Designing an antibody Fv against a Bacteroidota SRPBCC family protein

The binder covers a largely hydrophobic helical stretch of this SRPBCC family protein, along with nearby loops and a little of a strand.

Target sequence: MIIKSNYKKTPYSEIELFNICKDLNNAIKYLPSEVENINTDSDNLSFTVKGMGNIALRISNRVENNLVQMVPEGKTPFPFTLNIHIRPDGNTSECQFEIDANLNPLMQMMASRPLQNLVNMMAEKISEKKD

Starting Fv: VH: QVQLQESGPGLVKPSETLSLTCTVSGYSIISGINANWIRQPFGKGLEWMGYINYDENRYFNPSLKNRVTISRDTSKNQFSLKLSSVTAADTAVYYCARVLFIGWMSYWGQGTTVTVSS VL: DIQMTQSPSSLSASVGDRVTITCRASQDIDNGLNWYQQKPGKAPKLLIYYADFLESGVPSRFSGSGSGTDYTFTISSLQPEDIATYFCQQGYSLQATFGGGTKLEIK

Predicted starting complex, target first:
């Protein structure tokens, strides 16, 4: 099951946005404000989502100015990838968050709205002007 | 913390409709609210009655079909169960339980006992 | 629908014993198997989800294992507070189904 945000216009060039996203210490720029217990380094991110528990991710792939891909760190109930897609838009860029998950029938029914809301929130957060 | 609480009449007469409400509190981050209704006759196992998704898609136990109605009121964070044409066999503890995003029935109400008797 | 066969239906053991409970599904449920503890007069409490993940706050003496159709729940060293009925539940299909339960007592 693939769940995507719309492409959202950002205040950054594709180069700037990629440099932000490729370093997971910058994940606060797109994590929903409701997450807790955030821990990061350049390649790793962990946090807690109320109602979903602890999530730990590592970067599995970087494509210059185009893609940052993350996978779960350690044991997970289902395999998934989190993709940050970046494309140029004149002097700025557009960003799309994508979750690609291998879910059983019950998980697909239960999780599709929460996952859609999550990717939409992350895309919205990164599109905001930040200090 | 997420909390669920069942409420409704503890006594229902045969042939009438059992009506219960589950109130959810402590949940706010992702607007999807879903619930299962499960019942347990005294000293017996658990029977799943039905499920409602945040998109208002409903699924029911075939053994209870045509008698079960499940609905929700998102403005009150509430789910409702109606079971029509009740008999003494419907006497049980009734639970609502919420499924987490990747978990299963992690949040259960305390249960409410419904007795079907004249 | 998916039938869950849980055994034994009752079990007596001494404090400190290793306790094992099994569930078999009528079809492959791809680790979509959960374990619940229910103490008398209380709602069920989730202990193990997705075959072998321990729910937050659950003691490490509880564990789950298995795959496909065959799943096992283990208490490594039985404690007095573990007196309860234990249920498995498949969360693979839309229609949740529960095992018949195992009533655990202390000798």
């Amino acid at each position: 099951m693939i769940i995507k945000s719309n492409y959202k216009k950002t205040p950054y060039s594709e180069i700037e946005l990629f440099n932000i996203c490729k370093d997971l210490n910058n994940a606060i720029k797109y994590l929903p404000s409701e997450v807790e217990n955030i821990n990061t380094d350049s390649d790793n991110l962990s946090f807690t989502v109320k109602g979903m528990g602890n999530i730990a991710l590592r970067i599995s792939n970087r494509v210059e100015n185009n893609l940052v891909q993350m996978v779960p760190e350690g044991k997970t109930p289902f395999p998934f990838t989190l993709n940050i897609h970046i494309r140029p838009d004149g002097n700025t860029s557009e960003c799309q968050f994508e979750i690609d998950a291998n879910l059983n029938p019950l998980m697909q029914m239960m999780a599709s709205r929460p996952l859609q809301n999550l990717v939409n929130m992350m895309a919205e957060k990164i599109s905001e002007k930040k200090d | 913390q997420v909390q669920l609480q069942e409420s409704g009449p503890g006594l229902v007469k045969p042939s009438e409709t059992l009506s219960l409400t589950c109130t959810v509190s402590g949940y706010s981050i992702i607007s999807g609210i879903n619930a299962n209704w499960i019942r347990q006759p005294f000293g017996k196992g658990l029977e799943w009655m039905g499920y409602i998704n945040y998109d208002e898609n409903r699924y029911f136990n075939p053994s209870l079909k045509n008698r079960v109605t499940i609905s929700r009121d998102t403005s009150k964070n509430q789910f409702s169960l109606k079971l029509s044409s009740v008999t003494a066999a419907d006497t049980a503890v009734y639970y609502c339980a919420r499924v987490l995003f990747i978990g299963w029935m992690s949040y259960w109400g305390q249960g409410t006992t419904v007795t079907v008797s004249s | 629908d998916i039938q869950m066969t849980q055994s034994p239906s009752s079990l007596s053991a001494s404090v400190g014993d290793r306790v094992t409970i099994t569930c078999r599904a009528s079809q492959d449920i791809d680790n979509g198997l959960n374990w619940y503890q229910q103490k008398p007069g209380k709602a069920p409490k989730l202990l193990i989800y997705y075959a072998d993940f321990l729910e937050s706050g659950v003691p490490s003496r509880f564990s789950g294992s298995g795959s496909g159709t065959d799943y096992t729940f283990t208490i490594s060293s039985l404690q007095p507070e573990d007196i309860a009925t234990y249920f498995c539940q498949q969360g693979y299909s839309l229609q949740a189904t529960f095992g018949g339960g195992t009533k655990l007592e202390i000798k």

Numbering runs sequentially along each chain. Binder residues are marked VH or VL, and unmarked residues belong to the target. All structures and outcomes here are computed, and none has been confirmed by experiment. Each design is compared with the baseline, the best so far, and its edits carry forward only if it becomes the new baseline.

1. What does VH G32→Y + Y54→K do, when the glycine grazes R113 and N117, and the tyrosine lies against M110, R113 and P114 while hydrogen bonding to the helix backbone? The pair is expected to hurt. No reliable pose emerges, so the loss of an aromatic ring on the helix is only a possible cause.

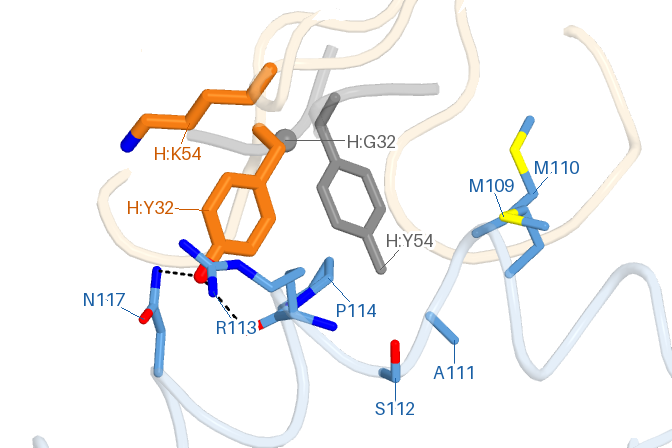
VH G32→Y + Y54→K near M109, R113 and P114, with old side chains gray, new ones orange and target residues blue. Each close-up shows one of several predicted models, with close polar atoms joined by dashes; the text follows the consensus of the predictions, so the two can differ.

2. VH F101 touches M52, F78, P114 and L115, while VH I102 touches F78. How does VH F101→Y + I102→W fare? Computed binding goes up, making this the baseline. The tyrosine keeps M52 and P114, and the tryptophan spans M52, F78 and A111. Its larger ring may fill this hydrophobic patch better, though neither edit is tested alone.

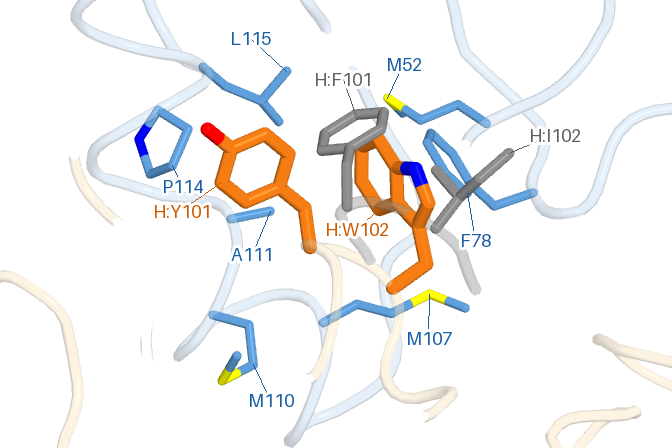
VH F101→Y + I102→W among M52, F78, A111 and P114.

3. What follows from VL Y50→D + G91→D, where the tyrosine covers P77 and M107 and bonds to the P77 backbone, and the glycine backbone bonds to N104? The design is far less likely to bind, by the model. It cannot be placed with confidence. Burying carboxylates beside nonpolar residues is plausibly costly, since they must shed water.

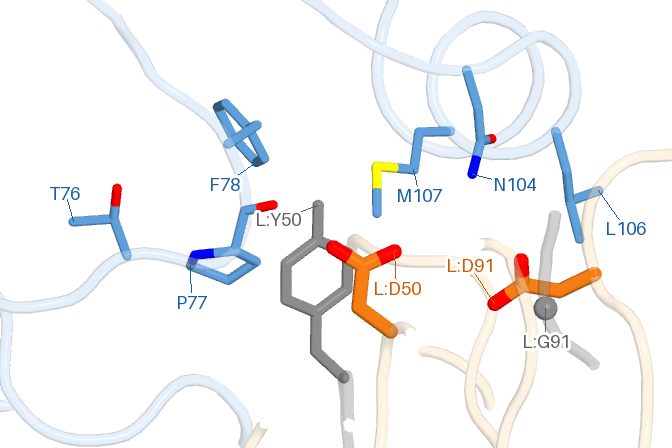
VL Y50→D + G91→D near P77, N104 and M107.

4. With the same contacts to P77, M107 and N104 in play, what about VL Y50→L + G91→A? This is predicted to strengthen binding and becomes the baseline. Leucine loses the hydrogen bond but still touches P77 and M107, and alanine keeps the backbone bond to N104. Nonpolar side chains seem acceptable here, although the contacts do not explain the gain.

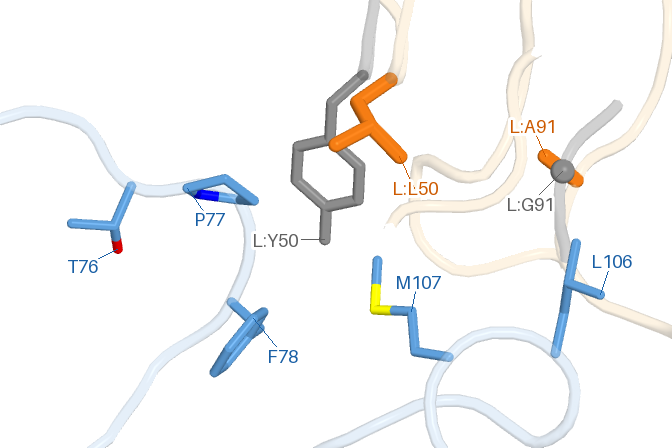
VL Y50→L + G91→A beside P77, L106 and M107.

5. VL Y92 rests on N104 and P105 and shares a backbone hydrogen bond with L106, which VL S93 just brushes. Does VL Y92→L + S93→A change anything? Computed binding goes down. Those contacts all persist, and VH Y51 gains one with M109, leaving no obvious cause. Perhaps a flat ring covers P105 better than leucine does.

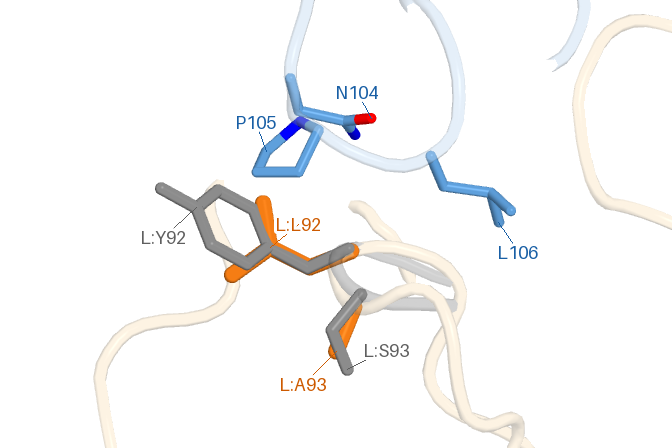
VL Y92→L + S93→A alongside N104, P105 and L106.

6. How does VL A91→S + S93→P turn out, given the alanine's backbone bond to N104 and the old serine's faint contact with L106? It is expected to hurt greatly, and no dependable pose is found. Proline restricts the backbone and may distort this loop, but the polar serine at VL 91 could also contribute.

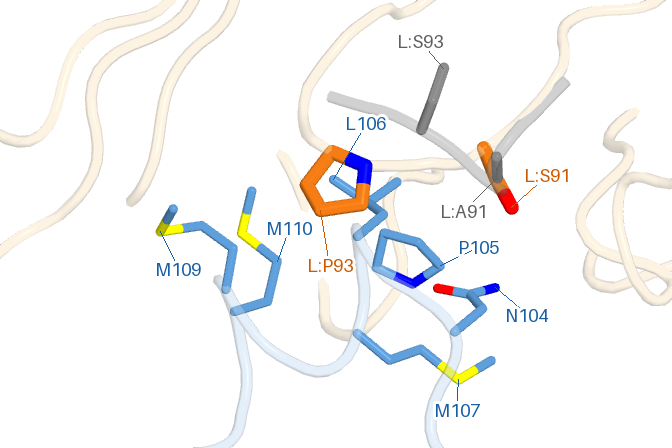
VL A91→S + S93→P laid onto the earlier design's pose, near N104, P105 and L106.

7. VH Y59 leans on M109, while VH L100 skims M110 and VH G103 skims L106. What comes of VH Y59→M + L100→F + G103→S? The edits are predicted to weaken binding. Neither methionine nor phenylalanine holds a lasting contact, serine only grazes G51, and VH Y54 loses P114. Removing the ring from M109 may be part of the cost.

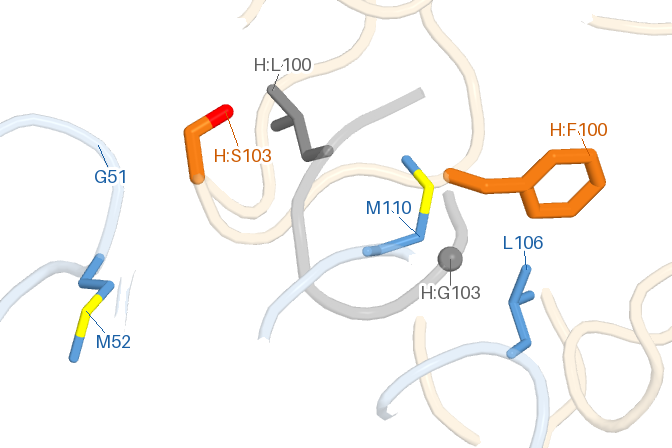
VH L100→F + G103→S near G51, L106 and M110, with the old binder laid onto the new pose.

8. VH Y54 now touches R113 and P114, VH L100 skims M110, and VH Y101 meets G51, M52 and P114. Which way does VH Y54→W + L100→E + Y101→F go? The design is more likely to bind, by the model, and becomes the baseline. Tryptophan lies against R113 and hydrogen bonds to the backbone at M109 and M110, glutamate reaches G51, and phenylalanine adds A111 and a backbone bond with G51. VH I33 gains K50 and VH W102 gains L115. The closer overall fit seems to outweigh a lost salt bridge between VH D55 and R113.

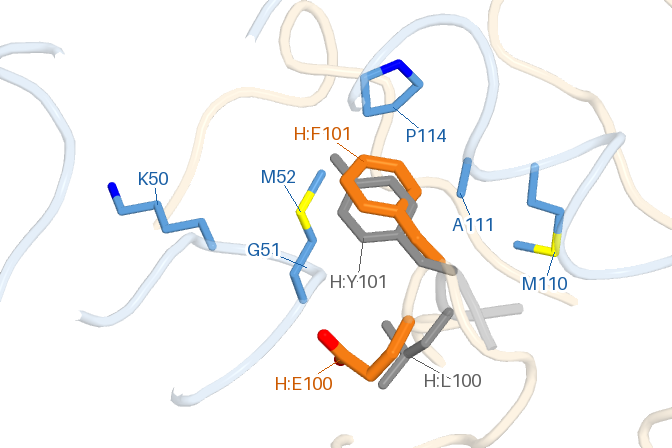
VH L100→E + Y101→F beside G51, M52, A111 and P114.

9. What happens with VH Y59→V + VH E100→D + VL L50→N, where the tyrosine touches M109, the glutamate G51, and the leucine P77 and M107? Computed binding falls. Valine loses M109, aspartate only brushes M110, and asparagine bonds to the P77 backbone but gives up M107. The bonds from VH W54 to M109 and VH F101 to G51 also disappear. Shorter or more polar side chains may cover these surfaces poorly, despite some new packing elsewhere.

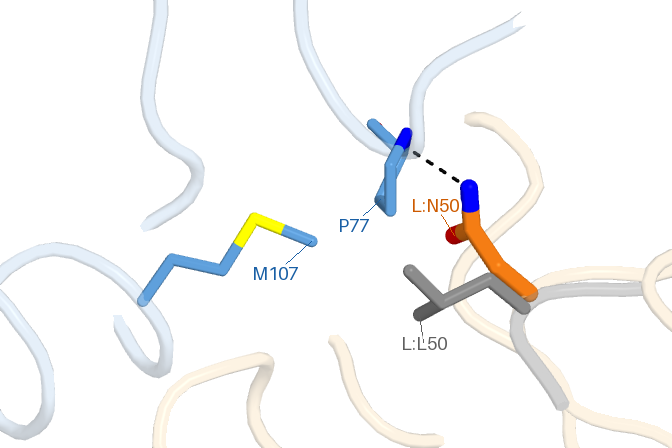
VL L50→N next to P77 and M107.

10. VH V99 sits against M110, and VL F53 lies across K75, T76 and P77. What is the effect of VH V99→L + VL F53→I? The pair is predicted to weaken binding sharply. Leucine retains M110, but isoleucine reaches only K75, and VH F101 loses its bond to G51. A ring probably spans the K75 loop better, though the larger leucine may also displace its neighbours.

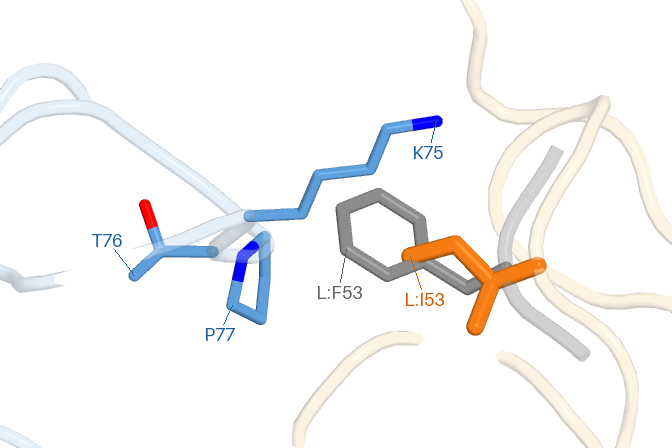
VL F53→I beside K75, T76 and P77.

11. VL A91 bonds through its backbone to N104, and VL S93 lightly meets L106. How about VL A91→Y + S93→V? Computed binding drops steeply. Tyrosine contacts L106 in place of the N104 bond, while valine remains peripheral. The binder shifts, losing VH hydrogen bonds to M109 and G51, which suggests that VL 91 has little room for bulk.

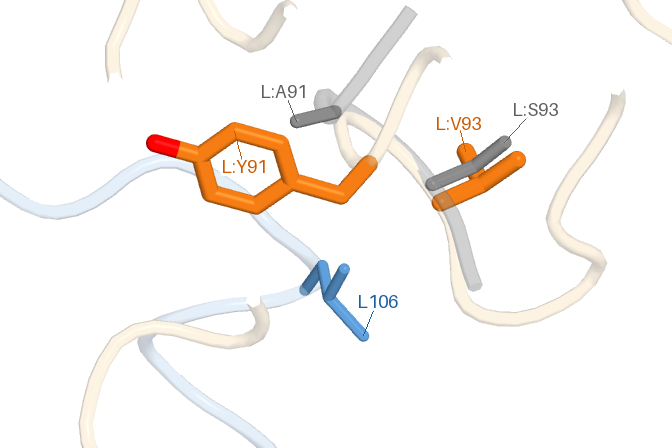
VL A91→Y + S93→V near L106.

12. VL L50 touches P77 and M107, whereas VL A96 makes no lasting target contact. What does VL L50→Y + A96→L bring? It is expected to help, and becomes the baseline. Tyrosine keeps both contacts and restores the bond to the P77 backbone, while the new leucine reaches L106. Either the hydrogen bond or the added hydrophobic contact could account for the gain.

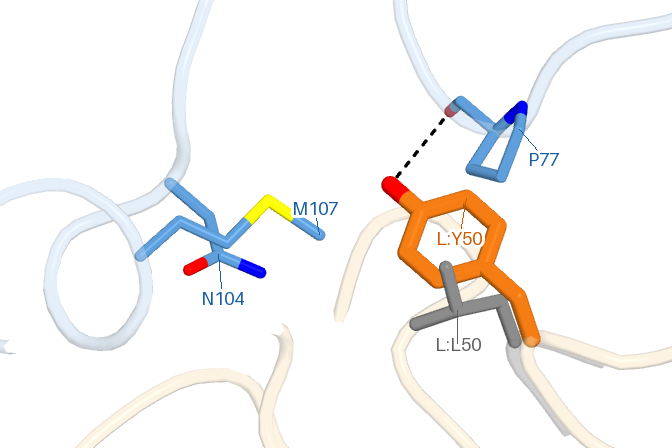
VL L50→Y with P77, N104 and M107.

13. VH I33 touches K50 and G51, and VH F101 bonds to the G51 backbone while nestling against M52, A111 and P114. Where does VH I33→Y + F101→Y lead? By the model, this design is less likely to bind. Both positions keep their contacts, VH Y33 adds bonds to the K50 and G51 backbone, and VH D55 regains R113. However, VH N53 and VH W54 lose their bonds to M109, which may matter more.

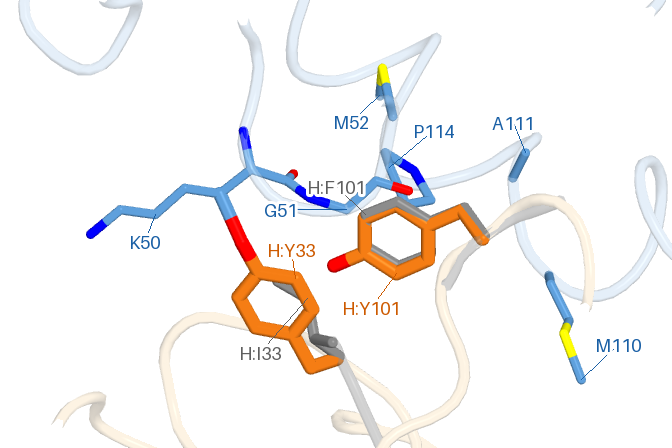
VH I33→Y + F101→Y around K50, G51, M52 and P114.

14. VH E100 lies against G51, and VL D52 forms a salt bridge with K75. What if both become neutral, in VH E100→Q + VL D52→Q? The change is expected to hurt badly. VH Q100 bonds to the K50 backbone, but VL Q52 hardly reaches K75, and the pose moves, with VH I33 losing its contacts. The missing charge pair is a likely contributor, though its effect is not isolated.

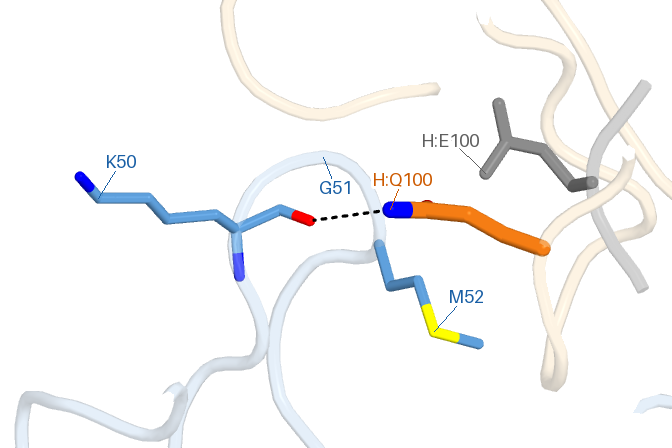
VH E100→Q near K50, G51 and M52.

15. How does VH Y59→H + VL F53→H compare, replacing the ring on M109 and the ring across K75, T76 and P77? It is predicted to weaken binding greatly. VH H59 keeps M109, while VL H53 bonds to the T76 backbone but loses P77. VH N53 and VH W54 also lose their bonds to M109. Histidine, smaller and more polar, may be a poor substitute at either site.

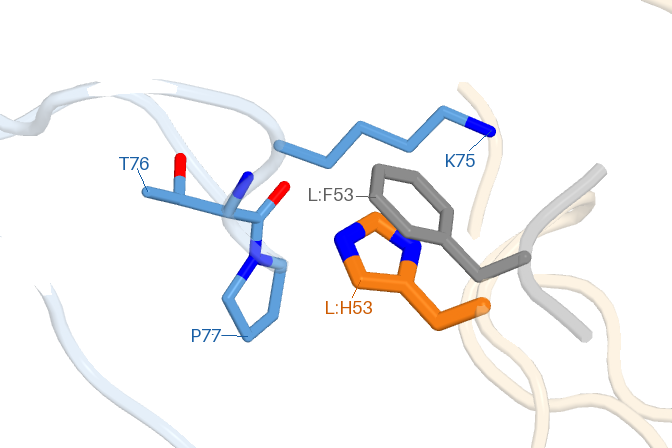
VL F53→H alongside K75, T76 and P77.

Design 12 is the best overall and, by the model, is far more likely to bind than the start, with a confidently predicted interface. It carries VH Y54→W + L100→E + I102→W and VL G91→A + A96→L.

Final Fv: VH: QVQLQESGPGLVKPSETLSLTCTVSGYSIISGINANWIRQPFGKGLEWMGYINWDENRYFNPSLKNRVTISRDTSKNQFSLKLSSVTAADTAVYYCARVEFWGWMSYWGQGTTVTVSS VL: DIQMTQSPSSLSASVGDRVTITCRASQDIDNGLNWYQQKPGKAPKLLIYYADFLESGVPSRFSGSGSGTDYTFTISSLQPEDIATYFCQQAYSLQLTFGGGTKLEIK

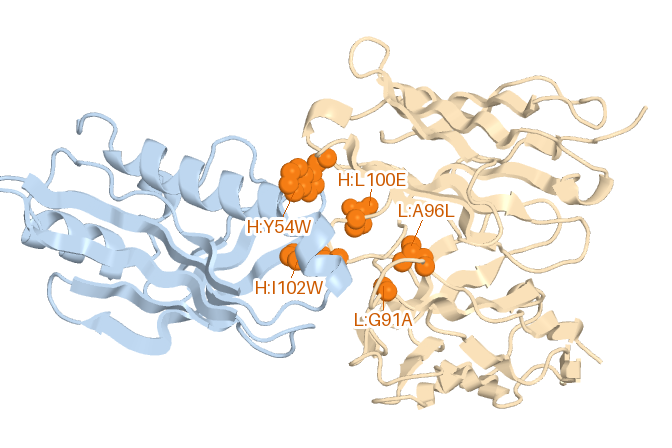
The final complex, with the target pale blue, the binder pale orange and side chains that differ from the start as orange spheres.

The predictions favor an aromatic core, with VH F101 and VH W102 covering the patch formed by M52, F78, A111, P114 and L115, and VH I33 and VH E100 beside G51. Along the helix, they favor rings at VH 54 and VH 59, hydrogen bonds to the M109 backbone, and leucines at VL 94 and VL 96 against L106. The K75 to P77 loop appears to want tyrosine or leucine at VL 50, an acid at VL 52 and phenylalanine at VL 53. Near N104, a small alanine at VL 91 and a tyrosine at VL 92 are favored.

The predictions disfavor small polar residues at VL 50, charge or bulk at VL 91, proline at VL 93, and losing either the K75 salt bridge or the ring over P77. An added hydrogen bond does not reliably make up for lost packing. Because the edits come in groups, each preference for a single position remains an inference.